# A nanobody against an Rv0428c-like SH3 domain protein

The target was the histone acetyltransferase Rv0428c-like SH3 domain-containing protein from Microbacteriaceae.

Target sequence, possibly a single domain: MSSAAAAAARFVTEAAIGTRVVVRRTIEGGVTDAVGYLRACGPVDCVVETKRGLVTIVLAEIVAAKEVPPPPAPRAPRHPFAD

Starting nanobody, numbered sequentially along the chain: EVQLLESGGGLVQPGGSLRLSCAASGFTINDYVMSWVRQAPGKGPEWVSGILRGSDAGYYAASVKGRFTISRDNSKNTLYLQMNSLRAEDTAVYYCAREAHKGGRAEYDPRGQGTLVTVSS

Modelled complex:
């Protein structure tokens, strides 16, 4: 339903910079999520800072988006066998 | 042929300012997400700033936010980085880069030879 995708794009374009979001977008072969902090939004793209780096997302490819709560307080527990 | 030519680097004292330029040819700069990336001696590349397609507003690494300003002049097909309040840790070769999309992930290609910024007292 295209109204859900339109609402998701509106959410991203209206959200304050720095809002923590999850953005689901189409890709070749399926969909993928970017989780992180909204850093920029222009007329055709937005940028989300994920733990793995910046992701540039084309607004027209967004299928769902919402604000998410901040991650737990920073703590880096280590497993005995790092992965 | 796509080309990027960085200029404007030099030696500057801490607290000083420089303006970097990146002249682009072979493509229209406003049609791409453009970035500045720097590489300090002995370190890997560090993303500094970007500017989205059709946007006047930039976005920045935390280490430079409030001190650096990215902009472009579409009539000159040129990207700029105004660097204020420079610090020793800003010493690096600075490259401009066109963002290429690969599976939705940004990659930087091409880039020029860079311009050296040295911040030293």
């Amino acid at each position: 339903m295209s109204s859900a995708a339109a609402a998701a794009a509106r959410f991203v374009t209206e959200a304050a910079i720095g809002t923590r979001v999850v953005v689901r977008r189409t890709i070749e072969g399926g969909v993928t999520d970017a989780v992180g902090y909204l850093r920029a939004c222009g007329p055709v793209d937005c940028v989300v800072e994920t733990k793995r780096g910046l992701v540039t997302i084309v607004l027209a490819e967004i299928v769902a988006a919402k604000e998410v709560p901040p991650p737990p307080a920073p703590r880096a527990p280590r497993h005995p066998f790092a992965d | 042929e796509v080309q990027l030519l960085e200029s404007g680097g030099g030696l500057v004292q801490p607290g000083g300012s420089l303006r970097l330029s990146c002249a682009a040819s072979g493509f229209t700069i406003n049609d791409y997400v453009m970035s500045w990336v720097r590489q300090a001696p002995g370190k890997g590349p560090e993303w500094v700033s970007g500017i989205l397609r059709g946007s006047d507003a930039g976005y920045y690494a935390a280490s430079v936010k409030g001190r650096f300003t990215i902009s472009r002049d579409n009539s000159k097909n040129t990207l700029y980085l105004q660097m204020n309040s420079l610090r020793a840790e800003d010493t690096a070769v600075y490259y401009c880069a066109r963002e290429a999309h690969k599976g939705g992930r940004a990659e930087y290609d091409p880039r020029g030879q860079g311009t050296l910024v040295t911040v030293s007292s």

All structures and binding effects described here were computed, not measured.

## CDR3 and its neighbouring loops

In round 1, Arg105Tyr and Ala106Thr in CDR3 made the nanobody a better predicted binder than the starting design. Ala106 had made no lasting contact, whereas Thr106 hydrogen-bonded to the backbone of target Thr56. Position 105 had no steady partner before or after, and binder Tyr59 lost its contact with target Leu54. The new hydrogen bond was a plausible source of the gain, although the mutations came together. Both entered the working design.

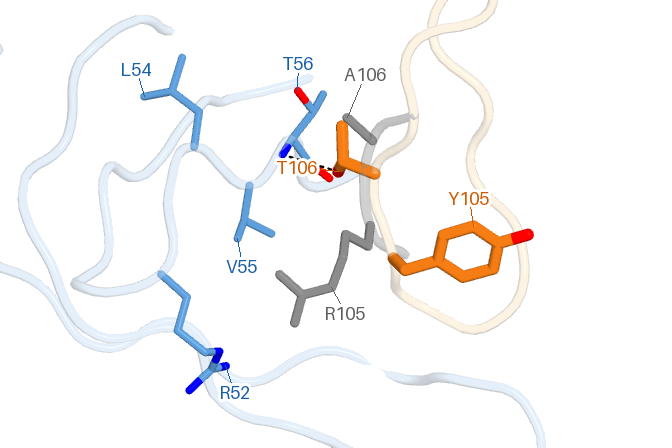
Ala106Thr and Arg105Tyr near target Arg52, Leu54 and Thr56, with old side chains gray, new ones orange and target residues blue. Throughout, dashed lines are the polar contacts of just the one model drawn; the description keeps to bonds found in a majority of the models.

With Val33Glu and Arg53Ile in round 2, predicted binding fell sharply. Val33 in CDR1 had grazed target Asp45 and Thr56, while Arg53 in CDR2 had rested against target Val44 and formed a salt bridge with Asp45. The variant could not be placed reliably. Removing a positive charge and adding a negative one near an aspartate may both have hurt.

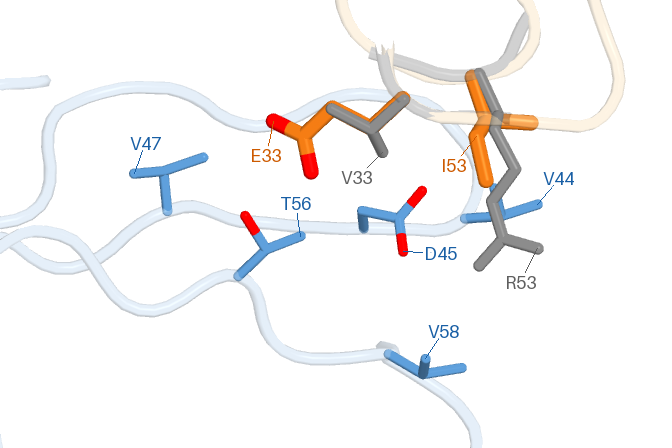
Arg53Ile and Val33Glu overlaid on the earlier pose, near target Val44, Asp45 and Thr56.

The round 3 variant, Tyr59Val with Glu99Ser, was modelled as a severely compromised binder. Tyr59 had covered target Ala40 and Val47, and Glu99 had hydrogen-bonded to target Thr56. The shorter replacements may have fallen short of those partners, but no trustworthy pose emerged to show it.

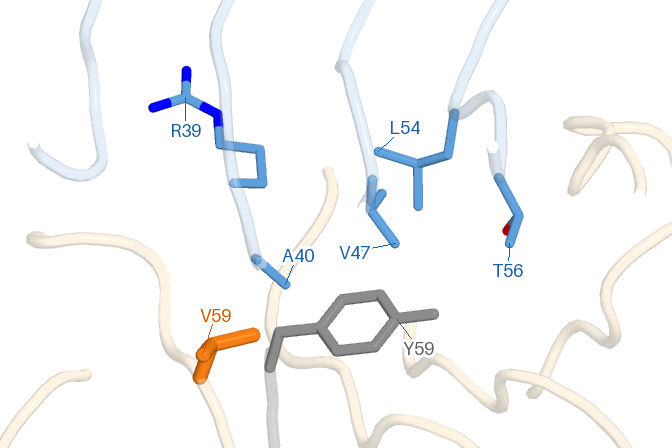
Tyr59Val beside target Ala40, Val47 and Leu54.

In round 4, the nanobody bearing Thr106Leu was predicted to engage the target less tightly than the working design. Leucine, which has no hydroxyl, lost the hydrogen bond to the target's Thr56 backbone and found no stable substitute. This single mutation supported a role for the threonine, which stayed.

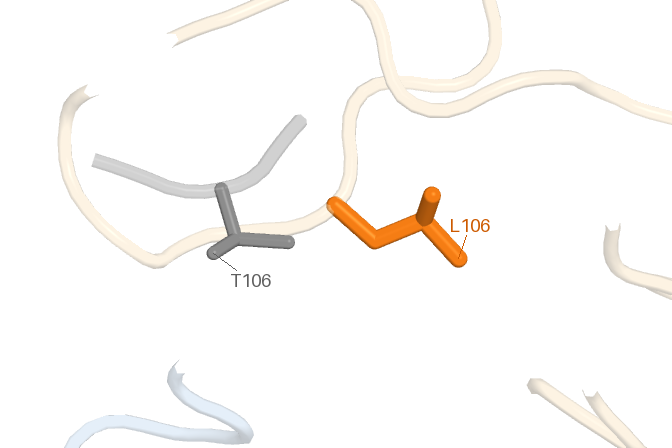
Thr106Leu, with the old binder overlaid on the new pose and no target residue near enough to draw.

The His101Lys variant of round 5 was expected to bind about as strongly as the working design. Histidine had leaned on target Thr56, while the longer, positive lysine formed a salt bridge with target Glu61 instead. One contact apparently compensated for the other, and His101 was retained.

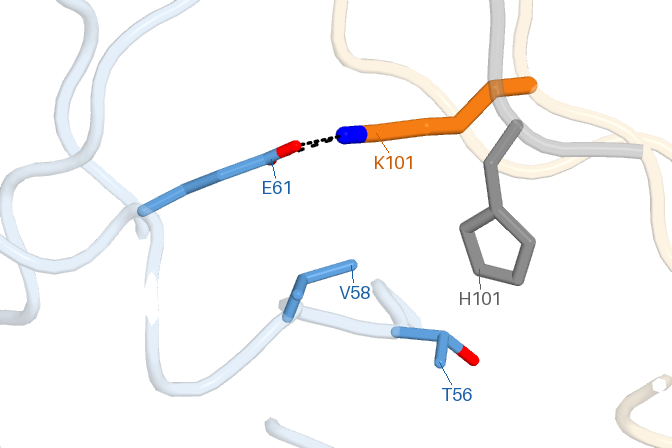
His101Lys with target Thr56, Val58 and Glu61.

## CDR2 and the surface around target Asp45

In the presence of Arg53Asp and His101Leu, in round 6, computed binding was greatly diminished. No dependable pose remained. Aspartate replaced the salt-bridge partner of target Asp45 with a like charge, which suggested repulsion, though replacing the histidine against target Thr56 could also have contributed.

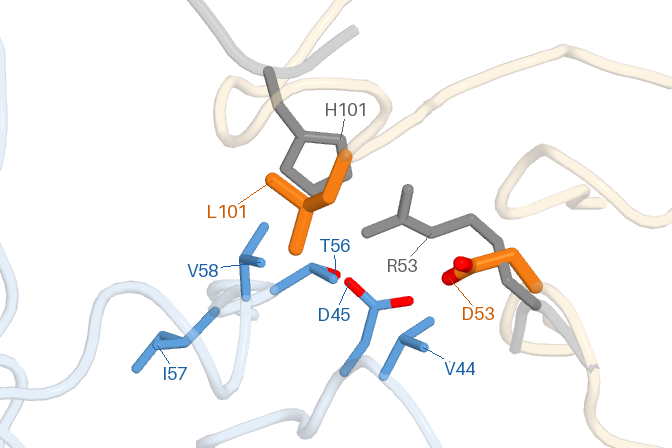
Arg53Asp and His101Leu overlaid on the earlier pose, near target Val44, Asp45 and Thr56.

With Leu52Asn and His101Arg in round 7, predicted binding appeared essentially unaffected. The nanobody, however, adopted a different pose. Leu52 had nestled against target Ala40, Cys41, Asp45 and Val47, whereas Asn52 met target Gly53 and Leu54 and hydrogen-bonded to the latter's backbone. Arg101 kept no steady contact. A similar outcome thus concealed a different interface, and neither mutation was kept.

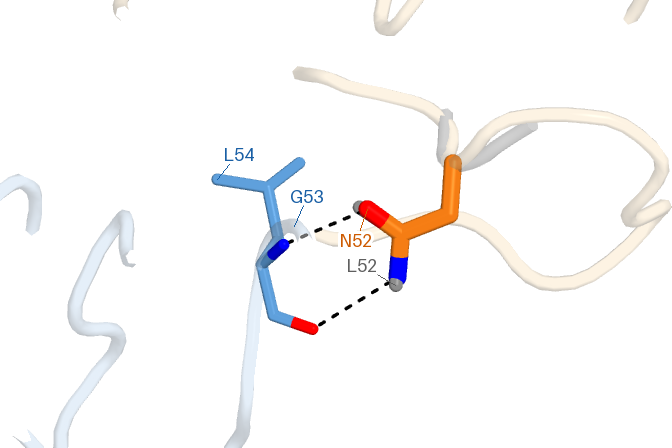
Leu52Asn near target Gly53 and Leu54, with the old binder overlaid on the new pose.

Round 8 paired Leu52Asn with Arg53Tyr, and the variant behaved as a far poorer binder in the prediction. Its placement was uncertain. Since Asn52 had been tolerated in round 7, albeit with another partner, suspicion fell on the neutral tyrosine, which could not form a salt bridge with target Asp45.

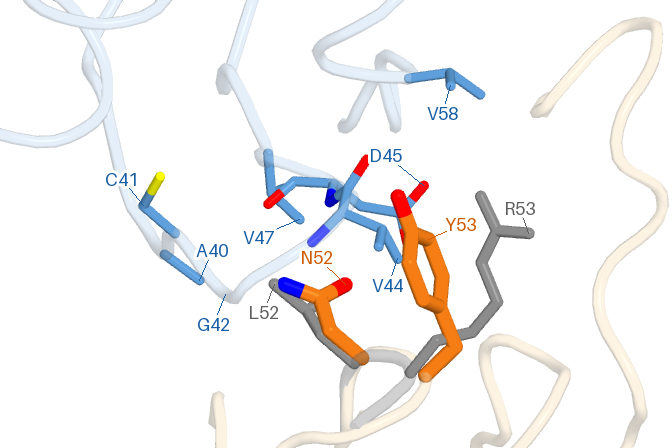
Leu52Asn and Arg53Tyr overlaid on the earlier pose, near target Ala40, Val44, Asp45 and Val47.

In round 9, the nanobody bearing Arg53Ala and Tyr108Arg was computed to hold the target much less tightly. Again, no reliable arrangement was found. Tyr108 had only brushed target Leu54, so losing the arginine's contacts with target Val44 and Asp45 seemed the likelier cause.

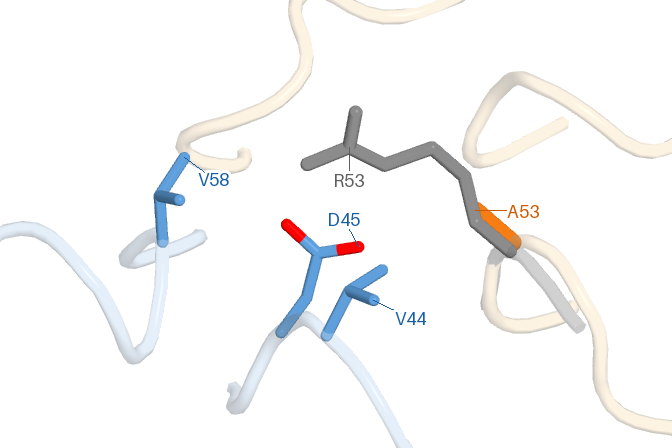
Arg53Ala overlaid on the earlier pose, near target Val44, Asp45 and Val58.

The Gly54Tyr variant of round 10 was predicted to bind more strongly. Glycine had hardly reached target Pro43, while the tyrosine lay against target Val44. Its ring probably covered nonpolar surface on this target loop that glycine left exposed. Tyr54 joined the working design.

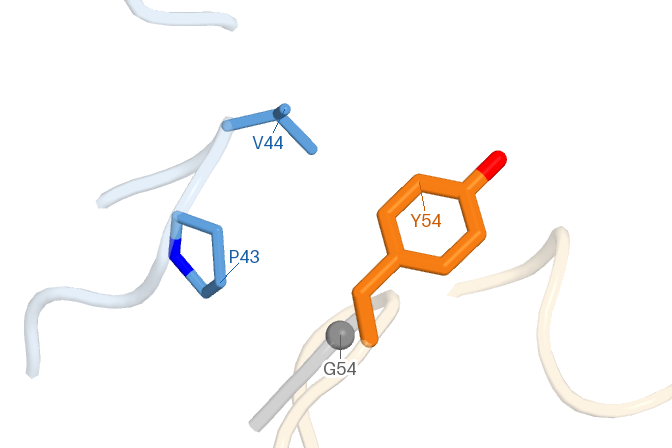
Gly54Tyr beside target Pro43 and Val44.

## The target's Thr56 strand and nearby loops

In round 11, Glu99Leu and His101Lys made the nanobody a poorer predicted binder than the updated working design. Leu99 touched target Thr56 but could not keep glutamate's hydrogen bond. His101, which in this design both contacted Thr56 and bonded to its backbone, gave way to a lysine without a steady partner. Hydrogen bonds from the binder's Gly104 backbone to target Arg25 and from binder Thr106 to target Thr56 also vanished, suggesting that the CDR3 contacts depended on one another.

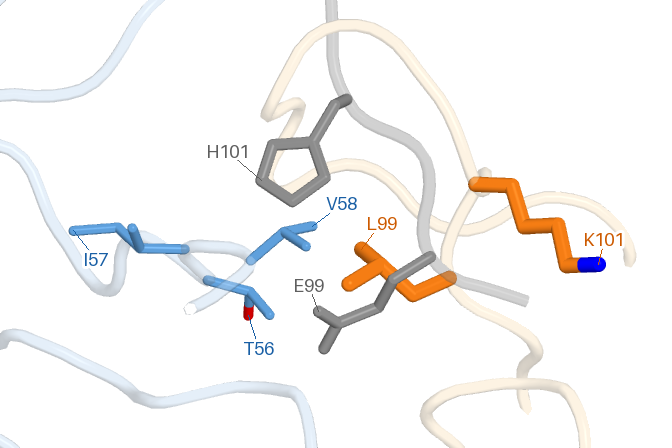
Glu99Leu and His101Lys beside target Thr56, Ile57 and Val58.

With Ala57Ile and Tyr105Glu in round 12, modelled binding was enhanced. Neither original residue had a lasting contact. Ile57 now skimmed target Ala40, Cys41 and Gly42, and Glu105 formed a salt bridge with target Arg52. Binder Ser55 also gained contact with target Pro43, while binder Leu52 lost target Asp45 and Val47. The charge pair offered a reasonable explanation, but its share was not isolated. Both mutations were carried forward.

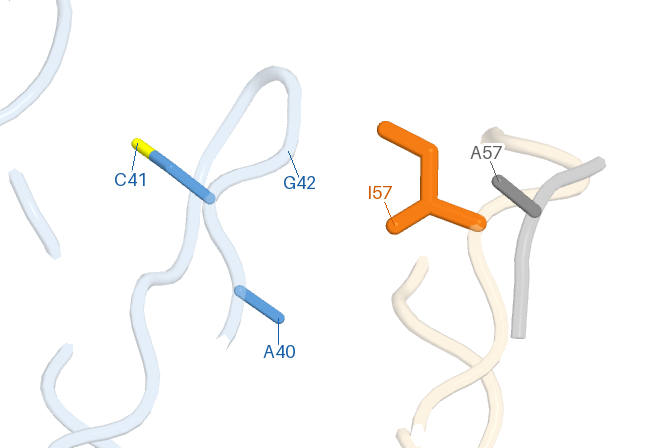
Ala57Ile beside target Ala40, Cys41 and Gly42.

The round 13 reversion, Tyr54Gly, behaved as a compromised binder in the model. It traded the ring's contact with target Val44 for a faint touch on Pro43. Binder Arg53 added packing against target Asp45, evidently too little to compensate, so Tyr54 stayed.

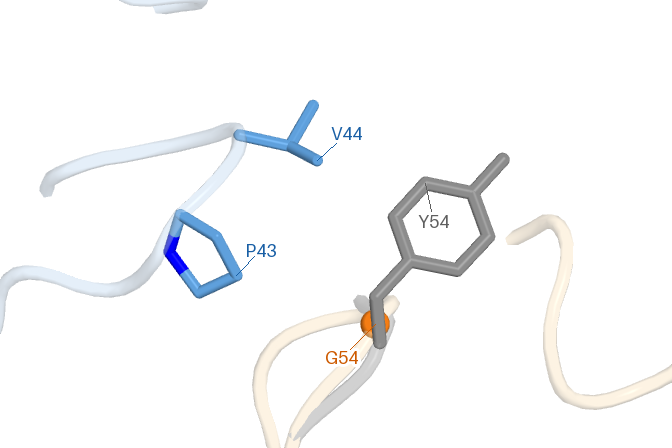
Tyr54Gly beside target Pro43 and Val44.

In round 14, the nanobody bearing Val33Asn was predicted to engage the target about as tightly as the working design. Asparagine replaced glancing contacts with target Asp45 and Thr56 by a hydrogen bond to Asp45. The cost of stripping water from these polar groups may have cancelled the benefit, and Val33 remained.

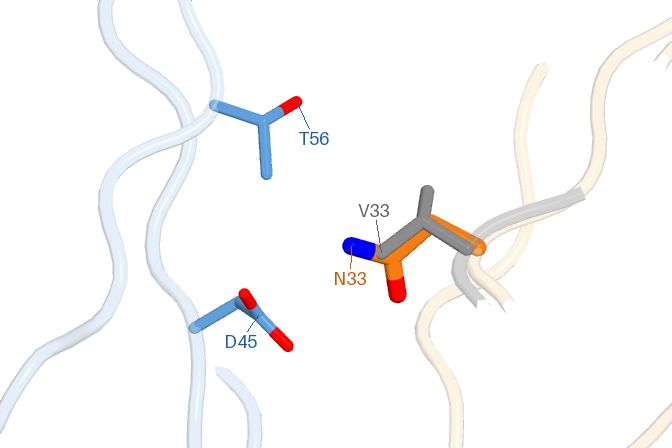
Val33Asn with target Asp45 and Thr56.

The round 15 variant, Glu99Tyr with Glu105Gln, was expected to bind far less strongly. Tyr99 pressed against target Thr56 without the hydrogen bond, and neutral Gln105 lost the salt bridge to target Arg52. Binder Leu52 regained target Asp45, but binder Gly104 and Thr106 lost their hydrogen bonds, as in round 11. Both rounds replaced Glu99, hinting that it helped position CDR3.

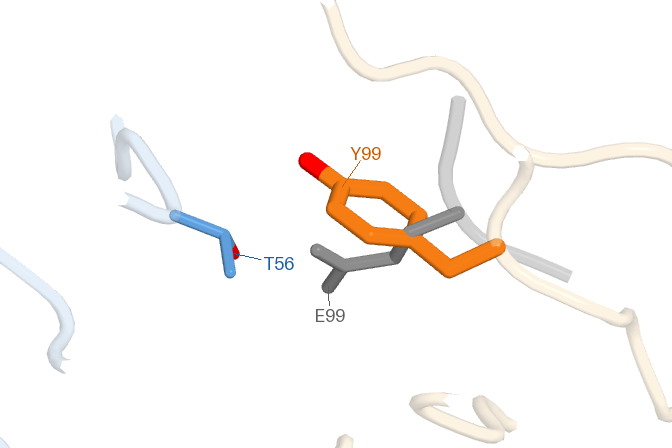
Glu99Tyr beside target Thr56.

## CDR2 against target Pro43, Val44 and Asp45

In round 16, Arg53His made the nanobody a much poorer predicted binder. Histidine still contacted target Val44 and hydrogen-bonded to Asp45, but the salt bridge was gone. This single mutation gave the clearest evidence for Arg53: a shorter, mostly neutral side chain apparently could not replace its charge and reach.

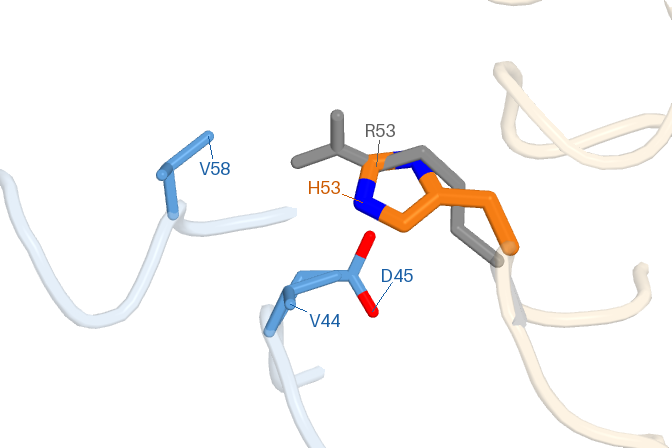
Arg53His with target Val44, Asp45 and Val58.

With Tyr54Gly and Ile57Val in round 17, computed binding was diminished. Glycine again gave up target Val44, and the smaller valine lost isoleucine's light contacts with target Ala40 through Gly42, although binder Leu52 recovered target Asp45. Given round 13, losing the tyrosine could have been enough to explain the decline.

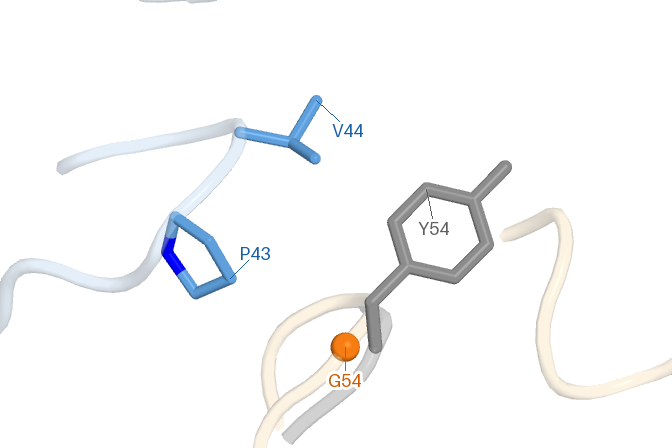
Tyr54Gly near target Pro43 and Val44.

The round 18 variant, Arg53His with Tyr54Met, was modelled as a greatly weakened binder. His53 lay against target Val44 and Asp45, again with a hydrogen bond in place of the salt bridge. Flexible Met54 only grazed target Pro43 and lacked the tyrosine's contact with Val44. Because Arg53His alone had been so costly, methionine's effect remained unclear. Neither was kept.

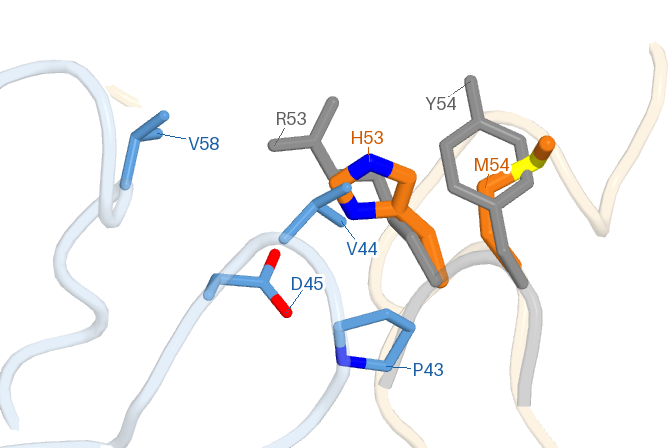
Arg53His and Tyr54Met with target Pro43, Val44 and Asp45.

## The whole interface

The best design came from round 12 and carried Gly54Tyr, Ala57Ile, Arg105Glu and Ala106Thr relative to the start. It was predicted to bind far better than the starting nanobody, with a confidently modelled interface.

Final sequence: EVQLLESGGGLVQPGGSLRLSCAASGFTINDYVMSWVRQAPGKGPEWVSGILRYSDIGYYAASVKGRFTISRDNSKNTLYLQMNSLRAEDTAVYYCAREAHKGGETEYDPRGQGTLVTVSS

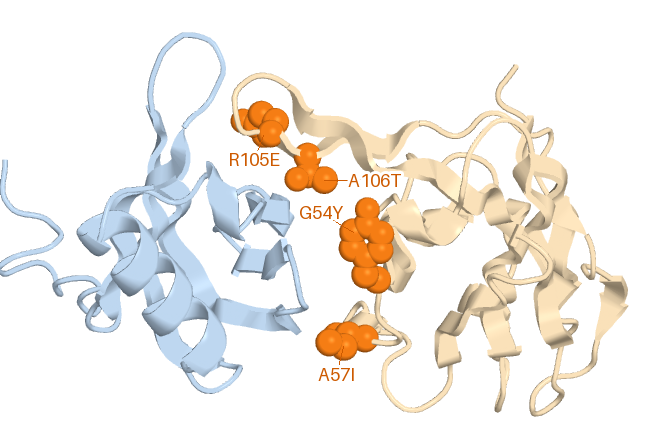
The final complex, with the target pale blue, the binder pale orange and side chains that differ from the start as orange spheres.

In CDR2, the predictions favored a long, positive arginine at binder position 53 for target Asp45 and an aromatic tyrosine at 54 for target Val44. Around them, binder Leu52, Tyr59 and framework Trp47 covered a largely nonpolar patch formed by target Ala40, Cys41, Val47 and Leu54.

In CDR3, they favored polar partners: Glu99 and Thr106 for hydrogen bonds to target Thr56, the Gly104 backbone for target Arg25, and probably a negative charge at 105 for target Arg52. Binder positions 33 and 101 tolerated asparagine and lysine, respectively, without gain. The predictions argued against replacing Arg53, returning position 54 to glycine, or exchanging the hydrogen-bonding side chains at 99 and 106 for bulky hydrophobic ones.